# Editing an antibody Fv against a Bacteroides pyrophosphokinase

The target was 2-amino-4-hydroxy-6-hydroxymethyldihydropteridine pyrophosphokinase from Bacteroides, possibly a single domain of it: MQNNAKEYNTFPKPLSKMKTCIICIGSNHNPSSNITKAVETLSTLFPDILWGETVVTPAEGVSVPVPDYHNRAAVFTTSMGISELKHRFKEIEKACGRGSDSKSTGIVPLDIDLLQYDGEILKPRDMQMGYVRKALEDIILPNQ

The starting Fv: VH: DVQLQESGPGLVKPSQSLSLTCTVTGYSIKRGAQSNWIRQFPGNELEWMGYINNEGITFYNPSLKSRISITRDTSKNQFFLQLNPVTTEDTATYYCARVSFGDRYFAYWGQGTLVTVSA VL: DIKMTQSPSLMSASPGEKVTMTCSASSSVDDVYWYQQKPRSSPKPWIYLTSNLASGVPARFSGSGSGTSYSLTISSMEAEDAATYYCQQSYLATTTFGAGTKLEIK

Predicted structure:
Amino acid sequence: MQNNAKEYNTFPKPLSKMKTCIICIGSNHNPSSNITKAVETLSTLFPDILWGETVVTPAEGVSVPVPDYHNRAAVFTTSMGISELKHRFKEIEKACGRGSDSKSTGIVPLDIDLLQYDGEILKPRDMQMGYVRKALEDIILPNQ
Amino acid sequence: DVQLQESGPGLVKPSQSLSLTCTVTGYSIKRGAQSNWIRQFPGNELEWMGYINNEGITFYNPSLKSRISITRDTSKNQFFLQLNPVTTEDTATYYCARVSFGDRYFAYWGQGTLVTVSA
Amino acid sequence: DIKMTQSPSLMSASPGEKVTMTCSASSSVDDVYWYQQKPRSSPKPWIYLTSNLASGVPARFSGSGSGTSYSLTISSMEAEDAATYYCQQSYLATTTFGAGTKLEIK
Repeated sequence: MQNNAKEYNTFPKPLSKMKTCIICIGSNHNPSSNITKAVETLSTLFPDILWGETVVTPAEGVSVPVPDYHNRAAVFTTSMGISELKHRFKEIEKACGRGSDSKSTGIVPLDIDLLQYDGEILKPRDMQMGYVRKALEDIILPNQ
Repeated sequence: DVQLQESGPGLVKPSQSLSLTCTVTGYSIKRGAQSNWIRQFPGNELEWMGYINNEGITFYNPSLKSRISITRDTSKNQFFLQLNPVTTEDTATYYCARVSFGDRYFAYWGQGTLVTVSA
Repeated sequence: DIKMTQSPSLMSASPGEKVTMTCSASSSVDDVYWYQQKPRSSPKPWIYLTSNLASGVPARFSGSGSGTSYSLTISSMEAEDAATYYCQQSYLATTTFGAGTKLEIK
């Protein structure tokens, strides 16, 4: 008689529903104030967040001269889906004064980009940028 | 090798401040993990007190919120506990401990330091 | 705040006996973590993510559970297993511990 019952008392244990996320934040307007406010808000929202160092980069893709960006990368976990995350990020951007005219002026008080979600790279070019790679190496130490 | 070591006075009077230092070797608290304080009462009950993250943002047990402060000095790779004011019920062994990114458990603990609060 | 209740608070076992202790959460959690503590020593990570043994933990130990009910099992008691075992959760960004189960050798 064959054993058709492959029911083991080894069902996979419930995995954490937390998804590992990589973001970068940037500002070219009042960055000391706006980056600090964003770091505090995001750290409250994602208590396990780890931040990389500030890196200054030139603005790209704008038709007018604008100030350099102050950027930070970070890693955290969350149970939120991508849509909920992006909604929360837009709220934080608006609280820092981001308006609908940012593309025409090139002035960005705060920009929050989701680069990777649950192992899926959403922004592969951004993930290759030097400051992002350095922040990840500094934060996620493979050998302690 | 990762090591955490607590130091500070072993005796504190009631109504005064308890101040402890955790000295960390083997990793940088600026880059790494959550830096935690945990205490163990004479009856062996464990209580998580709070942590400071790699940016310096703090999270506290609500039961301690009005009395606790966790700070750090990244140039010395140290973080600190202040509990003010204390009573005899704060007598405990105090541990510093590390939670690494992605973990939810204390992989590394210090040796612990006994603090007695008595007149 | 999720309360963790360990049972029993004290137990004894003879060498070779199977030992099971439990940890109950007041509401559902994702995982439970276990620590072994011996006198005059700090707690040691023992089991993480409910069922994974920490480095150096003997294979006679196992962990299981889900939702609100979790357990630690020793398949065959040895003298060095006498210790206090604590469970812990960190599901909602706060950490709470159980009161511990003291395990003695007979």

The site spanned the target's helix around E40 and S43, the P47–W51 loop and the V75–T77 strand. All structures and binding effects here were predicted by a model, and none was measured. Numbering is sequential along each chain, not by an antibody scheme. Each round was built on and compared with the baseline, the best design so far.

## CDR-H3 and the neighbouring loops

Round 1 made VH Q34R/I57N/R104H. Q34 had grazed target P47 and D48, I57 lay against E40, and R104 formed a salt bridge with D48 and a hydrogen bond to T77. The design ranked far worse. The model could not place it reliably, so no edit could be singled out.

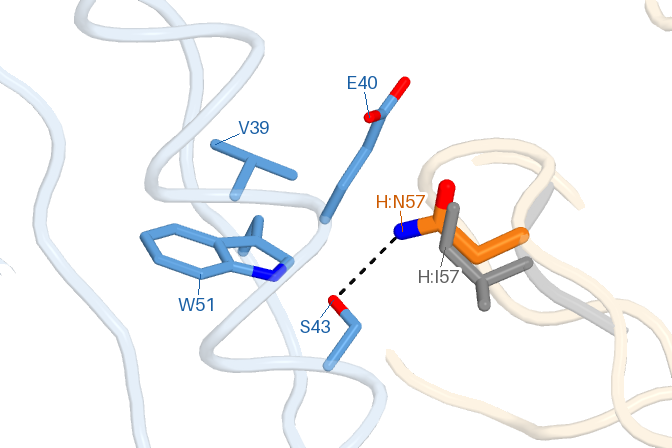
VH I57N near target V39, E40, S43 and W51, with the old side chain gray, the new one orange and target residues blue. Throughout, dashed lines are the polar contacts of just the one model drawn; the text follows the consensus of the predictions, so the two can differ.

Round 2 combined VH R104Y/Y108E with VL S51T. R104 held target D48 and T77, Y108 had no lasting contact, and S51 brushed K13. Computed binding stayed level. In a shifted pose, VH Y104 lay against target M18, P47 and D48 and hydrogen-bonded to the T77 backbone. A long side chain reaching T77 may partly substitute for the charged one.

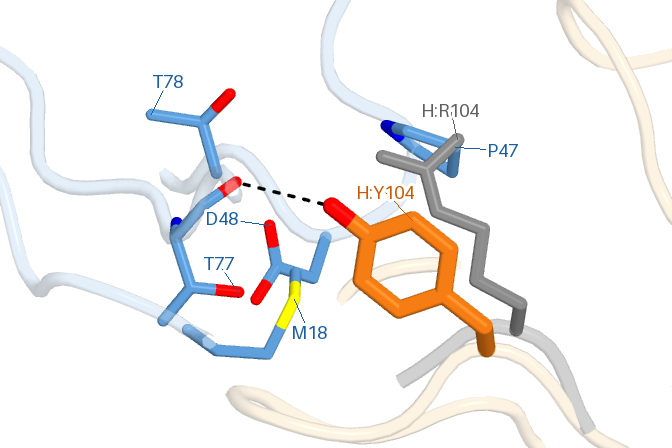
VH R104Y with target M18, P47, D48 and T77, the old binder overlaid on the new pose.

## VL loops and the base of CDR-H3

Round 3 introduced VL D30E/N52G. D30 had no regular partner, and N52 only skimmed target K13. The modelled interaction got stronger, making this the baseline. VL E30 hydrogen-bonded to target S79, plausibly thanks to its extra methylene. The pose also moved, adding hydrogen bonds from VH R31, N53 and G102 to target D138, S43 and D48 respectively, so the gain may have been spread widely.

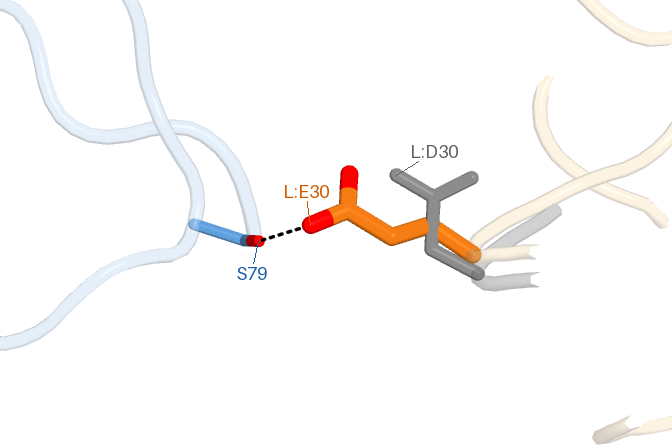
VL D30E with target S79, the old binder overlaid on the new pose.

Round 4 paired VH Y105F with VL G52N. Y105 had no stable target contact, and G52 grazed target P14. Computed binding fell sharply. Neither new residue engaged much, but the pose shifted and VH R104 lost its bond to the target's T77 backbone, suggesting an indirect effect.

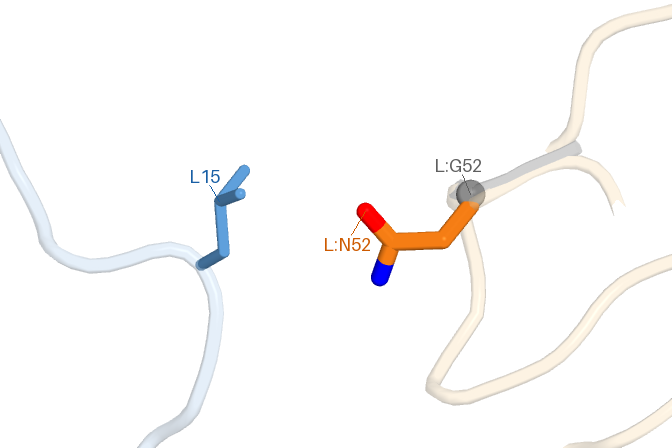
VL G52N near target L15, the old binder overlaid on the new pose.

In round 5 the edits were VH V99L/R104N/Y105T. Of the old residues, only R104 engaged the target, at D48 and T77. This design was predicted to bind much more weakly. VH L99 met target P47 and D48, but N104 merely brushed M18 and D48. Short, neutral asparagine probably could not replace arginine's polar links.

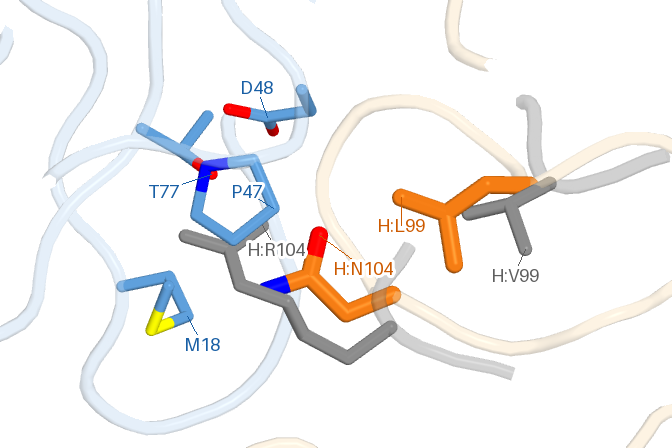
VH R104N/V99L with target M18, P47, D48 and T77.

Round 6 tested VH F101D/G102S/Y108F. F101 rested on target D48, L50 and V75–T77, G102 bonded to D48 through its backbone, and Y108 had no consistent contact. It ranked far worse. No dependable complex emerged, though a carboxylate would plausibly be unwelcome on a largely nonpolar patch beside acidic D48.

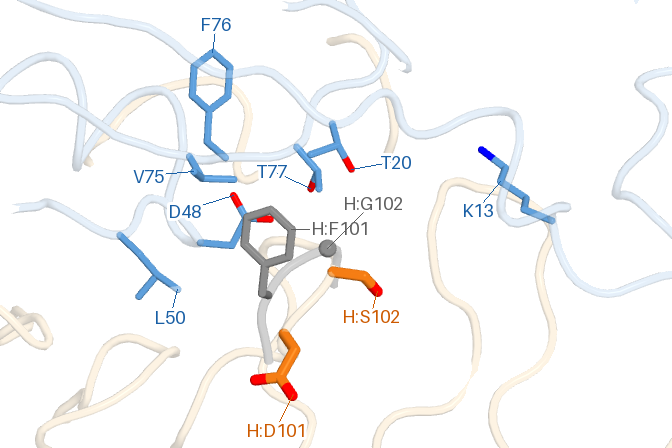
VH F101D/G102S with target D48, L50, V75, F76 and T77.

## CDR-H2 and the target's N-terminal stretch

Round 7 joined VH E55A to VL D31Y/G52N. E55 had touched target W51 and formed a salt bridge with R72, D31 formed one with K17, and G52 skimmed P14. Computed binding went up, and the design became the baseline. In the adjusted pose, VH A55 still met target W51 and VL Y31 lay against S16. Both salt bridges were apparently dispensable, perhaps because exposed charge pairs gain little over contact with water. The return of VL N52 also hinted that it alone had not caused round 4's drop.

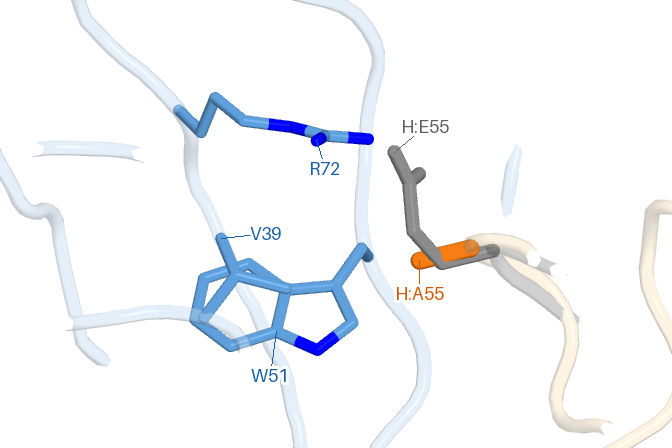
VH E55A with target V39, W51 and R72.

Round 8 changed VL Y31N/L49W. Y31 had leaned on target S16, and L49 on L15 and S16. The ranking hardly moved. VL N31 let go of the target while W49 kept L15, suggesting a forgiving edge.

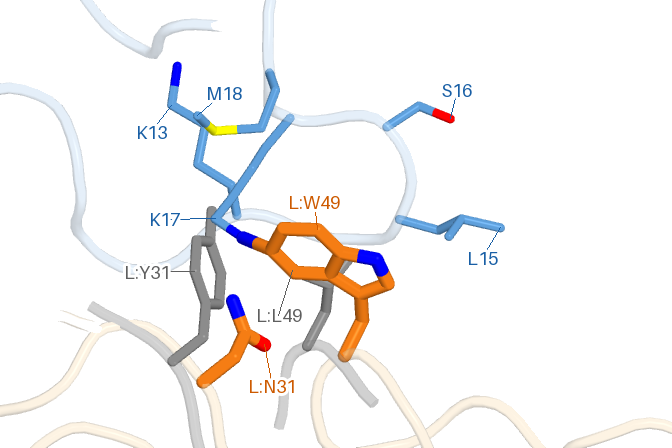
VL L49W/Y31N with target L15, S16, K17 and M18.

## Around target P47, L50 and P142

Round 9 brought VH A33P/Y105T together with VL S90I. A33 had only grazed target L50, and the other two had no settled contact. The design was predicted to bind more tightly and became the baseline. VH P33 met target P142 and VL I90 covered P47, while in the shifted pose VH R104 also lay against P47 and bonded to T77. Added nonpolar contact with the target's prolines was a likely benefit, although no edit was isolated.

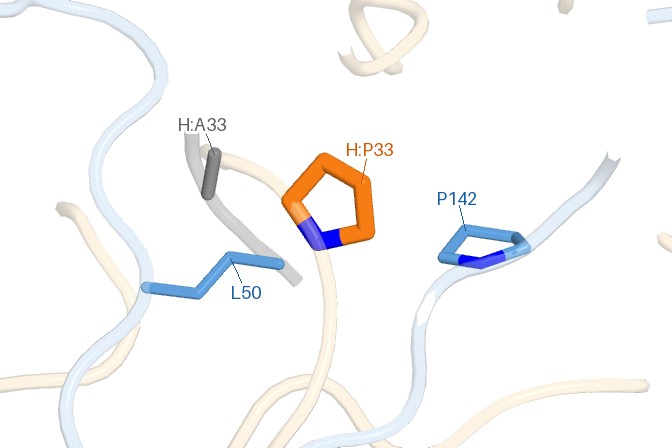
VH A33P with target L50 and P142, the old binder overlaid on the new pose.

Round 10 made VH S100A/R104Q. S100 brushed target N143, while R104 lay along P47, paired with D48 and bonded to T77. The modelled interaction got weaker. VH Q104 retained contact with target P47 and D48 but lost the salt bridge and hydrogen bonds, the likeliest cost.

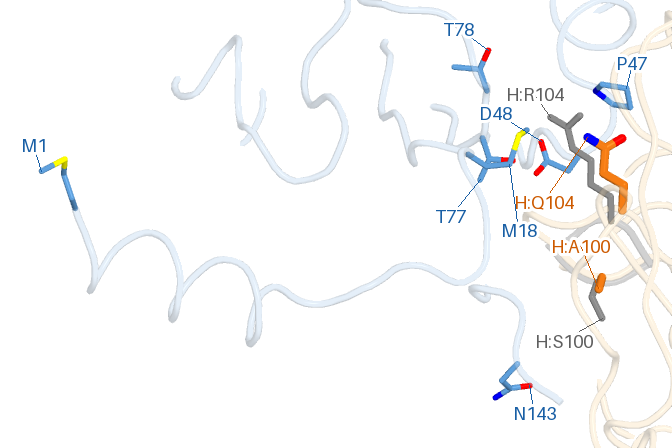
VH R104Q/S100A with target P47, D48, T77 and N143.

Round 11 applied VH Q34N/N54I/F101I. Q34 and N54 had hydrogen-bonded to the backbone of target P47 and W51 respectively, and F101 spanned a patch including L50, V75–T77 and L141. Computed binding dropped steeply. The placement was too uncertain to interpret, but the edits had disturbed polar and aromatic contacts at once.

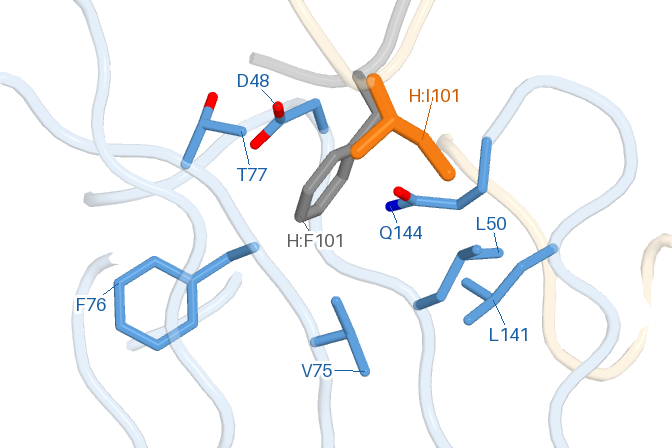
VH F101I with target D48, L50, V75, F76, T77 and L141.

For round 12 the edits were VH G32A/D103T. G32 skimmed target L50 and I140, and D103 had no regular partner. The modelled interaction was essentially unchanged. Neither replacement gripped the target. As the pose moved, VH P33 traded target P142 for D48 and L50, perhaps offsetting lost contacts with I140 and L141.

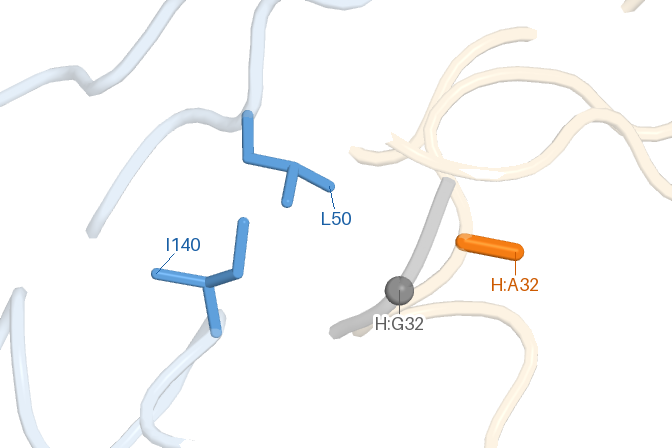
VH G32A with target L50 and I140.

Round 13 combined VH P33F with VL S51Q/S55E. P33 had rested on target P142, while neither serine held the target. It ranked alongside the baseline. VH F33 met target I140 and VL Q51 bonded to the P14 backbone, so position 33 seemed to accept another nonpolar ring.

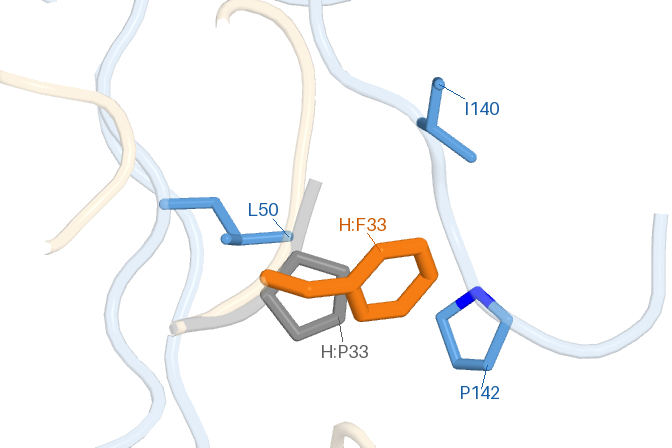
VH P33F with target L50, I140 and P142.

## CDR-H3 and its flanking contacts

Round 14 tested VH N53P/F101I. N53 had hydrogen-bonded to target S43, and F101 covered the patch around L50 and V75–T77. A far weaker interaction was predicted. VH P53 lost its partner, I101 kept only target L50, and the bonds from VH G102 to target D48 and VH R104 to target T77 disappeared. Isoleucine probably lacked the ring's breadth, though the proline may have shared the blame.

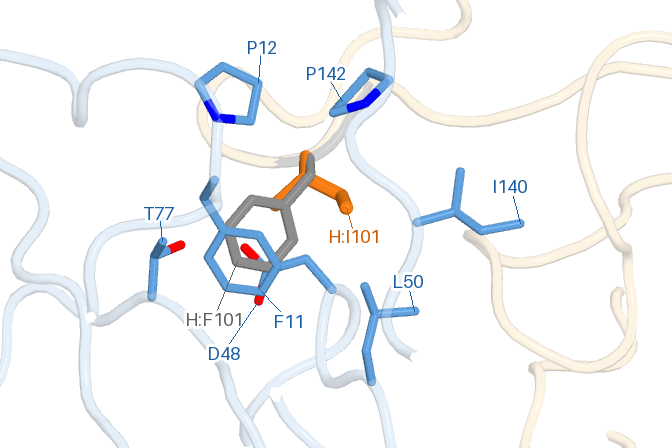
VH F101I with target D48, L50 and T77.

Round 15 paired VH S100L with VL L49I. S100 had grazed target N143, and L49 touched M18. Computed binding held steady. The pose shifted, bringing VH L100 onto target Q144 and VL I49 onto L15. VH R104 lost its polar links, but new bonds from VH F101 and Y108 to the target's C-terminal end may have compensated.

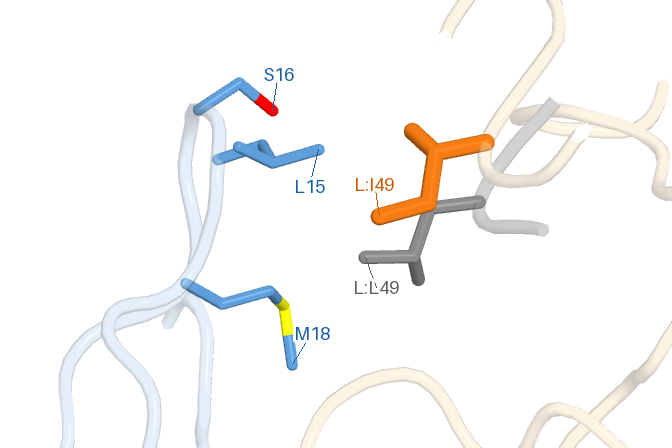
VL L49I with target L15, S16 and M18.

Round 16 made VH P33A/R104V and VL L92G. P33 had met target P142, R104 held P47, D48 and T77, and L92 lay against T44. The ranking was much worse. VH V104 lost the target, the other replacements only brushed it, and the pose moved. Shrinking all three side chains probably removed too much interface.

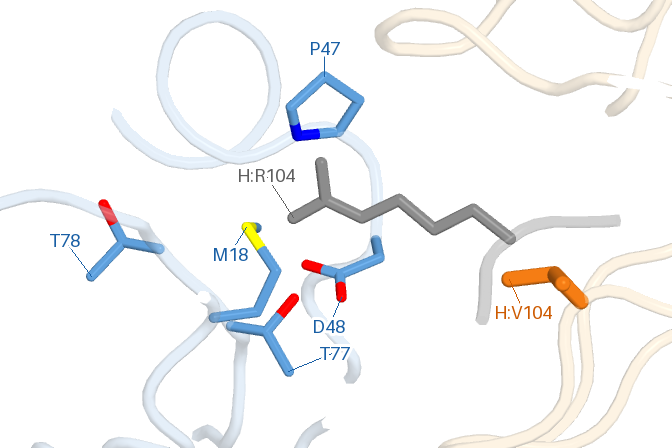
VH R104V with target M18, P47, D48 and T77.

Round 17 joined VH R98T to VL L49S. R98 had touched target P142, and L49 touched M18. Predicted binding was about the same. VH T98 made no lasting contact, while VL S49 hydrogen-bonded to target S16, again suggesting a tolerant rim.

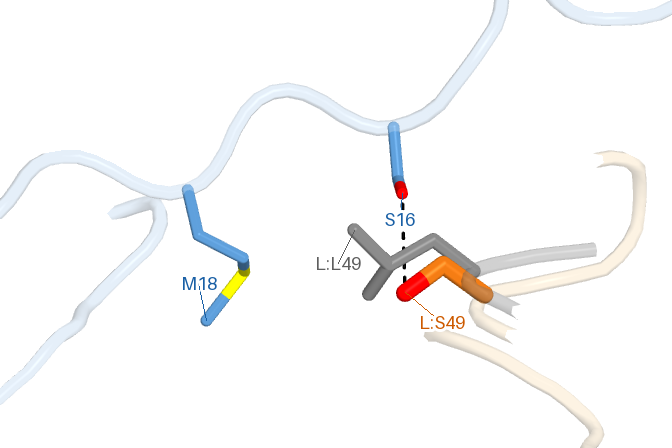
VL L49S with target S16 and M18.

## The resulting interface

The best design came from round 9 and carried VH A33P/E55A/Y105T and VL D30E/D31Y/S90I. It ranked far better than the start, with a confidently predicted interface.

Its sequence: VH: DVQLQESGPGLVKPSQSLSLTCTVTGYSIKRGPQSNWIRQFPGNELEWMGYINNAGITFYNPSLKSRISITRDTSKNQFFLQLNPVTTEDTATYYCARVSFGDRTFAYWGQGTLVTVSA VL: DIKMTQSPSLMSASPGEKVTMTCSASSSVEYVYWYQQKPRSSPKPWIYLTSNLASGVPARFSGSGSGTSYSLTISSMEAEDAATYYCQQIYLATTTFGAGTKLEIK

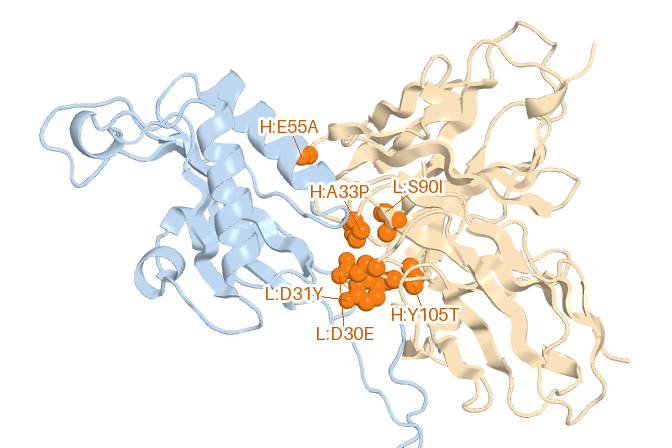
The final complex, with the target pale blue, the binder pale orange and side chains that differ from the start as orange spheres.

The predictions favored a core built on CDR-H3. VH 101 appeared to need a broad aromatic ring over target L50 and V75–T77. VH 104 suited a long side chain able to hydrogen-bond to target T77, with arginine also pairing with D48 and tyrosine a workable alternative. Around them, the best design used VH Q34, N53, N54 and G102 for hydrogen bonds to target P47, S43, W51 and D48 respectively.

Further out, the predictions favored a nonpolar ring at VH 33 near target I140 and P142, isoleucine at VL 90 against P47, and glutamate at VL 30 reaching S79. VL 49 tolerated varied side chains, and the salt bridges at VH 55 and VL 31 seemed optional. Because edits always came in groups, these assignments remain inferences. The clearest things to avoid were aspartate or isoleucine at VH 101, and histidine, asparagine, glutamine or valine at VH 104.